Interviewer: The target is a winged helix-turn-helix transcriptional regulator from a Candidatus Aenigmatarchaeota archaeon: MIVDKKEIILKILREHPDGLTIQEISKLGKMSRITATIYIHELLGEGKVVERKIGAYRLLYLKEKYLESVKEKEIIEKIKEKIK

The starting antibody Fv, with heavy (HC) and light (LC) chains each numbered sequentially: VH: EVQLVESGGGLVKPGGSLRLSCAASGFTLRNYYLHWVRQTPEKRLEWVATIRSRIDTTYFPDSVKGRFTISRDNAKNSLYLQMNSLRAEDTAVYYCARTPAGTPIEAADGMDVWGQGTTVTVSS VL: DIVMTQTPLSLSVTPGQPASISCKSSQRVESFLDLSLLNWYLQKPGQSPQLLIYYASFRASGVPDRFSGSGSGTDFTLKISRVEAEDVGVYYCMQHSFNTRTFGGGTKVEIK

Structure prediction before any mutation:
Amino acid sequence: MIVDKKEIILKILREHPDGLTIQEISKLGKMSRITATIYIHELLGEGKVVERKIGAYRLLYLKEKYLESVKEKEIIEKIKEKIK
Amino acid sequence: EVQLVESGGGLVKPGGSLRLSCAASGFTLRNYYLHWVRQTPEKRLEWVATIRSRIDTTYFPDSVKGRFTISRDNAKNSLYLQMNSLRAEDTAVYYCARTPAGTPIEAADGMDVWGQGTTVTVSS
Amino acid sequence: DIVMTQTPLSLSVTPGQPASISCKSSQRVESFLDLSLLNWYLQKPGQSPQLLIYYASFRASGVPDRFSGSGSGTDFTLKISRVEAEDVGVYYCMQHSFNTRTFGGGTKVEIK
Repeated sequence: MIVDKKEIILKILREHPDGLTIQEISKLGKMSRITATIYIHELLGEGKVVERKIGAYRLLYLKEKYLESVKEKEIIEKIKEKIK
Repeated sequence: EVQLVESGGGLVKPGGSLRLSCAASGFTLRNYYLHWVRQTPEKRLEWVATIRSRIDTTYFPDSVKGRFTISRDNAKNSLYLQMNSLRAEDTAVYYCARTPAGTPIEAADGMDVWGQGTTVTVSS
Repeated sequence: DIVMTQTPLSLSVTPGQPASISCKSSQRVESFLDLSLLNWYLQKPGQSPQLLIYYASFRASGVPDRFSGSGSGTDFTLKISRVEAEDVGVYYCMQHSFNTRTFGGGTKVEIK
């Protein structure tokens, strides 16, 4: 049975918009941490996922979900600026 | 209306165990970060547990790690705190609380809904 | 462990006068999109805590605009431009990181 590991990872990240570590992705995707790392590296290079480093942790997001947060920040800051 | 309601508090001897429950209404509990925060008799607030949105990854401070577990039952829309090896310093009002998790920025919005609290007293 | 220090421990304010509360962390508070992961909560007498401010300066839904937050790095401030009777209670700051949360010791605000 042939399984597209990159599509599995993308589906997992879409279902978890608040981000996941590589270990969480590997567990949910039922693949080794090494395999998950390889495909996540490819997805990062393709511009489909974004990584945030927080201390010792690396959080991965679907790029579209990360960009939604950038838009949310801009909207909130515009509302704040309109208050006298 | 969005609500969280804690239950299961009571008096327990040192070394004992107690299980707290938190029932959610007005929202789907699975989609939120969920927390237990306790308030000591001295009125200090101390975070004691978090379970992530949608998956069972959990976080604890060193003071309770290994003694407390947090879990969620999505079918009952309920959150639980299992407390083992209780000590006098665990005496507190225990609150459950949530954090939105629909986008990366929401996951840091803070605890926007809190329950009313349930009292745990650890005393011989 | 990160320590969050609030000053003053308590303050009494004449109604209609401003109030200012400081929260200082022992380490840089983490940020996301250049927004500090620092919250302010108010616990009114007999109630559970309620969120006032997130990302150091964003007011939570329903919070009056007399409340404002500022600061970054290690130093944060909550200001109340005109204290009202309903603002009485204990104010707590909280830092949030990936896997930890730490509250300040609290500042009691009362009316004199």

Designer: Every structure and binding effect we discuss is a computational prediction, not a measurement.

Interviewer: HC P104 rests against target P17, Y61, K65 and S69. Is HC P104I worth making?

Designer: Probably not; binding is predicted to fall. No reliable pose emerges, so I can only infer that proline's rigid ring helps shape this loop, CDR-H3.

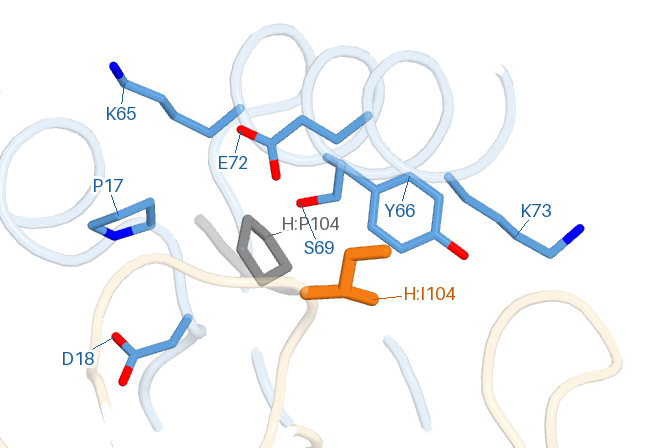
HC P104I near target P17, K65 and S69, with the old side chain gray, the new one orange and target residues blue. Here and below, any dashes link polar atoms that lie close in one sampled model; a bond that most other predictions lack is treated as absent in the text.

Interviewer: HC R52 forms salt bridges with target D18 and E24 and hydrogen-bonds to the G19 backbone. True or false: HC R52G favors binding.

Designer: False; predicted binding drops sharply, and the pose is uncertain. Glycine presumably leaves those acids without a key positive partner.

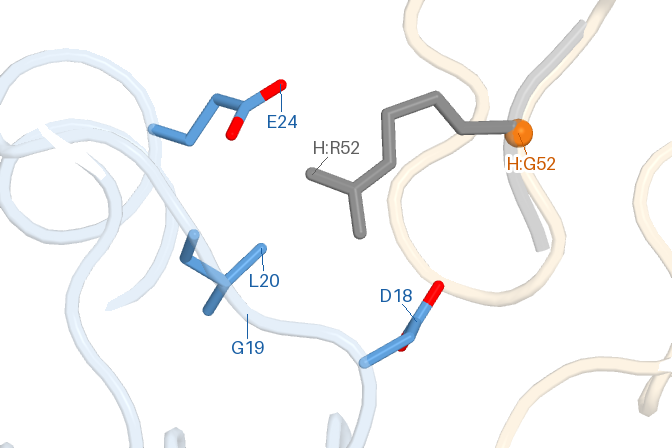
HC R52G, laid onto the earlier design's pose, beside target D18, G19 and E24.

Interviewer: HC I105 lies against target S69, E72 and K73, its backbone hydrogen-bonded to S69. Does HC I105L help?

Designer: Yes, predicted binding goes up greatly, and this becomes the working design. Leucine keeps the same contacts, while LC E30 gains a salt bridge to target R52 and HC T57 loses its packing against target E24. Leucine branches farther from the backbone and may fit this helix better.

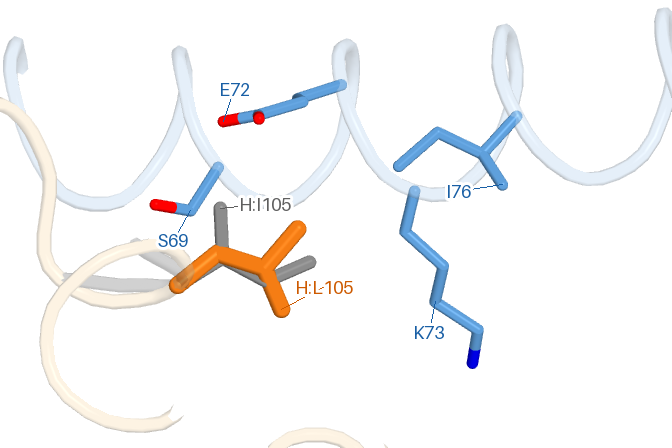
HC I105L beside target S69, E72 and K73.

Interviewer: HC T103 hydrogen-bonds to target E72. Does HC T103N bring stronger binding than the working design?

Designer: No, modelled binding weakens greatly. Asparagine bonds to both target S69 and E72, but the LC E30 salt bridge disappears. An added hydrogen bond need not help, and the contacts don't readily explain so large a loss.

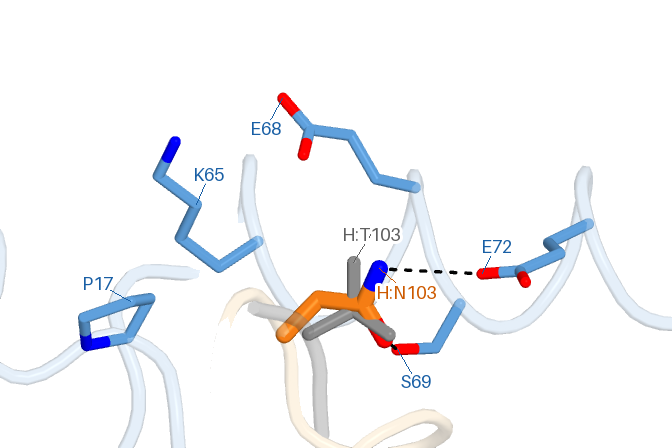
HC T103N beside target S69 and E72.

Interviewer: This step pairs HC L105N, at the leucine against target S69, E72 and K73, with LC F32W, where phenylalanine touches target R52 and Y66. Does binding rise?

Designer: No, it is predicted to fall steeply, with no dependable pose. Asparagine may sacrifice nonpolar packing, or tryptophan may be too bulky; their effects can't be separated.

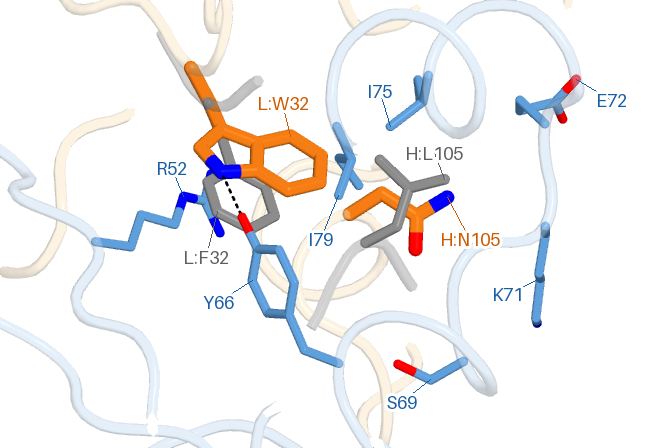
HC L105N and LC F32W near target R52, Y66, S69 and E72.

Interviewer: Back to the proline against target P17, Y61, K65 and S69. Is HC P104V worth it?

Designer: Probably not; a large loss is predicted, and the binder can't be placed with confidence. Like isoleucine, valine is nonpolar but lacks the ring, again suggesting that backbone shape matters.

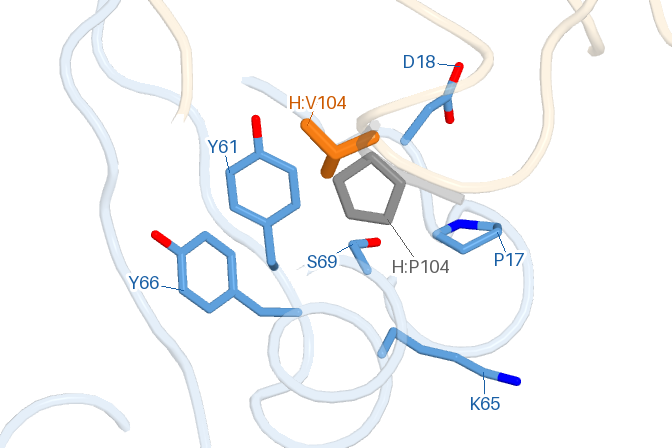
HC P104V near target P17, Y61, K65 and S69.

Interviewer: HC D109 sits near another negative charge, target E72. True or false: HC D109R favors binding.

Designer: True, as predicted, and it joins the working design. Arginine forms a salt bridge with E72, and LC Y55 meets target I76, though LC S31 loses a backbone hydrogen bond to target R52. Turning repulsion into attraction is the likely benefit.

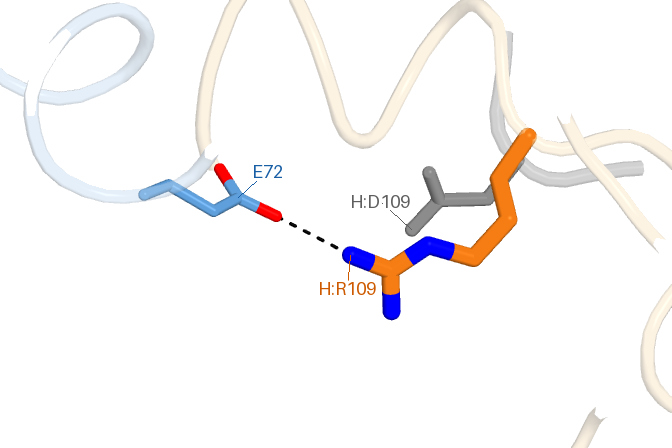
HC D109R beside target E72.

Interviewer: Take HC P104V, at that same proline, together with LC S31E, where serine only grazes target R52. Does the pair bind better?

Designer: No, it is expected to bind worse. Valine retains packing only against target Y61, with a backbone hydrogen bond to S69, and HC A101 leaves target D18. The glutamate still just grazes target R52. Losing proline is the likelier cause, given the earlier steps.

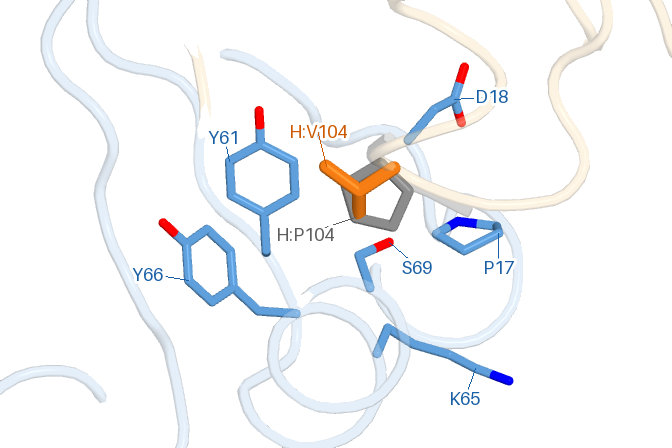
HC P104V beside target P17, D18, Y61 and S69.

Interviewer: HC R52 holds target D18, G19 and E24, and HC T57 hydrogen-bonds to E24. Does HC R52G with HC T57Y bring stronger binding?

Designer: No, computed binding weakens. Glycine makes no lasting contact, tyrosine leans on target H16, and HC S53 and HC R54 lose their bonds to D18. The network around the target's acids seems to loosen, despite new contacts elsewhere.

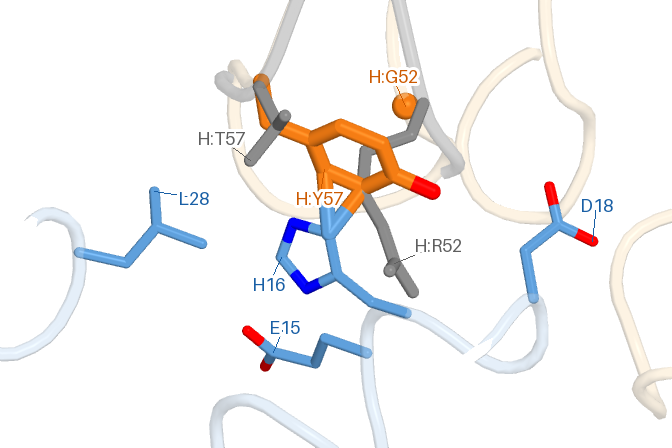
HC T57Y and HC R52G near target H16, D18 and L28, with the old binder laid onto the new pose.

Interviewer: HC A101 sits against target D18. Tell me whether binding rises after HC A101L.

Designer: No, it falls in the prediction. Leucine still touches D18, but HC R54 trades its salt bridge there for a hydrogen bond to the target's E15 backbone. The extra bulk may disturb the arrangement around D18.

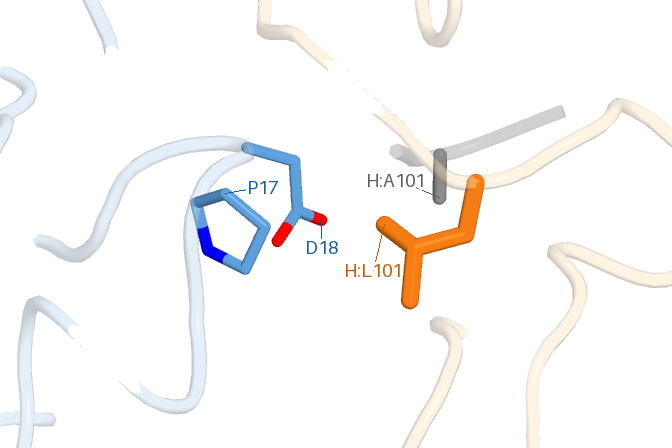
HC A101L beside target P17 and D18.

Interviewer: HC L105 lies along target S69, E72 and K73, while LC L37 brushes target R52. Are HC L105Y and LC L37V worth making together?

Designer: Probably not; binding is predicted to fall a long way. Tyrosine keeps leucine's contacts and valine makes no stable one, while the salt bridges from HC R54 and HC R109 vanish. The large ring may shift the interface, but neither mutation is isolated.

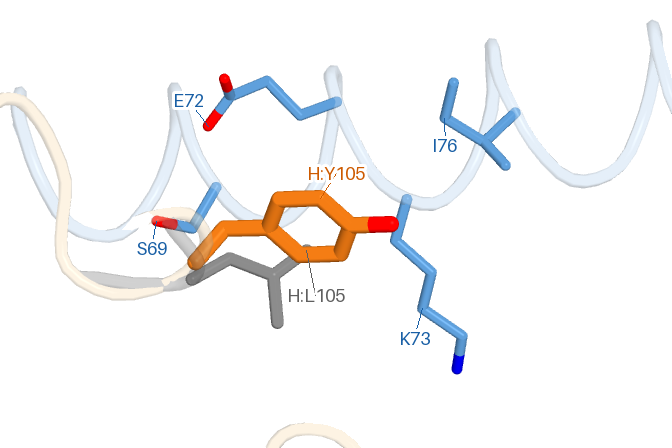
HC L105Y beside target S69, E72 and K73.

Interviewer: HC Y33 presses against target D18 and hydrogen-bonds to it. True or false: HC Y33R favors binding.

Designer: False; it is predicted to disfavor binding. The new arginine forms a salt bridge with D18, but HC R54 loses its own, and HC I55 leaves target E24. Another arginine probably competes for an acid that already has partners.

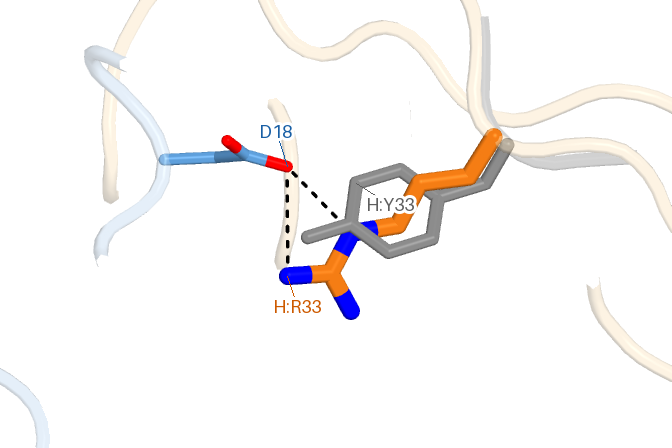
HC Y33R beside target D18.

Interviewer: LC E30 has a salt bridge to target R52 and touches target I54. Does LC E30A improve binding?

Designer: No, predicted binding stays about the same, so the glutamate remains. Alanine barely reaches target G55, while LC F32 gains packing against target I54 and Y61, and LC N99 against target Y57. Either these compensate or the salt bridge contributes little.

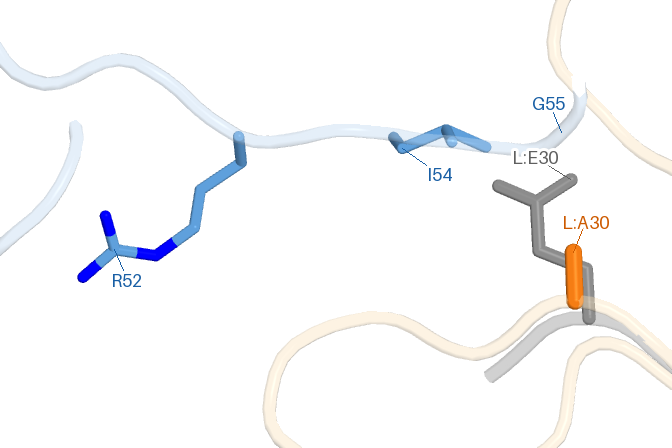
LC E30A near target R52, I54 and G55.

Interviewer: HC I55 nestles against target H16, E24 and L28, and LC R59 skims target I83. Does HC I55E with LC R59N strengthen binding?

Designer: No, predicted binding weakens severely. Neither new residue holds a contact, and HC S53, HC R54 and HC T57 lose their bonds to target D18 or E24. Glutamate is plausibly repelled by that acidic patch, though the LC mutation may contribute.

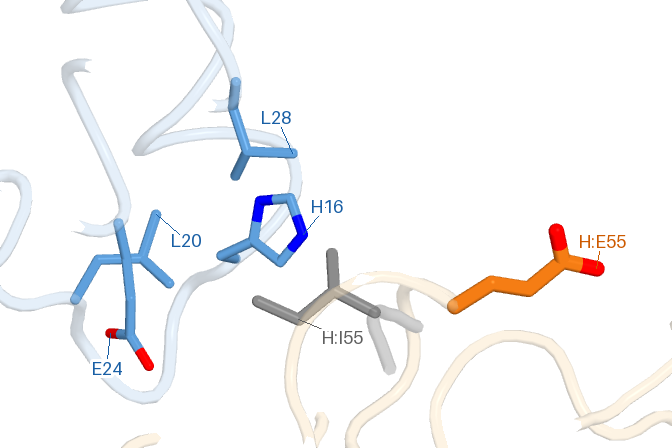
HC I55E near target H16, E24 and L28.

Interviewer: HC S53 hydrogen-bonds to target D18, and HC A108 has no consistent contact. Does binding rise after HC S53A with HC A108F?

Designer: Yes, it rises in the prediction, and both are kept. Phenylalanine reaches target I54, while the new alanine hardly touches D18. HC A107 now meets D18 and LC E30 engages target G55, although the HC R109 salt bridge and LC packing against target V70 and I76 are lost. The new nonpolar contact may outweigh those losses, but the credit belongs to the pair.

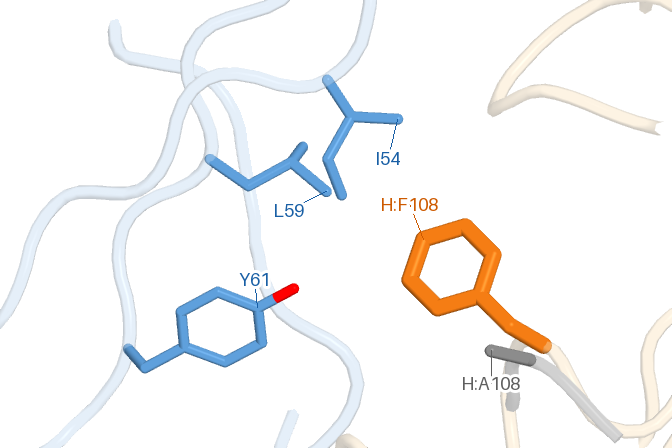
HC A108F near target I54, L59 and Y61.

Interviewer: Which design ranks highest overall?

Designer: The one carrying HC S53A, I105L, A108F and D109R. Its modelled interface is confident, and it is predicted to bind far better than the start: VH: EVQLVESGGGLVKPGGSLRLSCAASGFTLRNYYLHWVRQTPEKRLEWVATIRARIDTTYFPDSVKGRFTISRDNAKNSLYLQMNSLRAEDTAVYYCARTPAGTPLEAFRGMDVWGQGTTVTVSS VL: DIVMTQTPLSLSVTPGQPASISCKSSQRVESFLDLSLLNWYLQKPGQSPQLLIYYASFRASGVPDRFSGSGSGTDFTLKISRVEAEDVGVYYCMQHSFNTRTFGGGTKVEIK

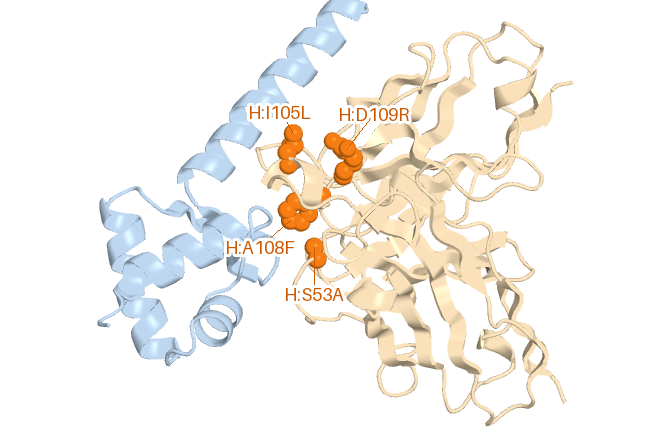
The whole final complex, with the target pale blue, the binder pale orange and side chains differing from the start as orange spheres.

Interviewer: So what does this target want from a binder?

Designer: Around target D18 and E24, the predictions favor positive charge and hydrogen-bond donors: HC R52 especially, supported by HC Y33, HC R54 and HC T57, with nonpolar HC I55 and small HC A101 alongside.

At the target helix bearing S69 and E72, they favor threonine at HC 103, proline at HC 104 and leucine at HC 105. Arginine outranks aspartate at HC 109, although its salt bridge doesn't persist. Aromatic HC F108, LC F32 and LC F98 cover the target's strand residues I54, Y57, L59 and Y61.

The predictions argue against replacing the proline, removing HC R52, or crowding target D18 with bulk or another arginine. Less certainly, since the evidence comes from paired mutations, they disfavor an acid at HC 55 and asparagine or tyrosine at HC 105.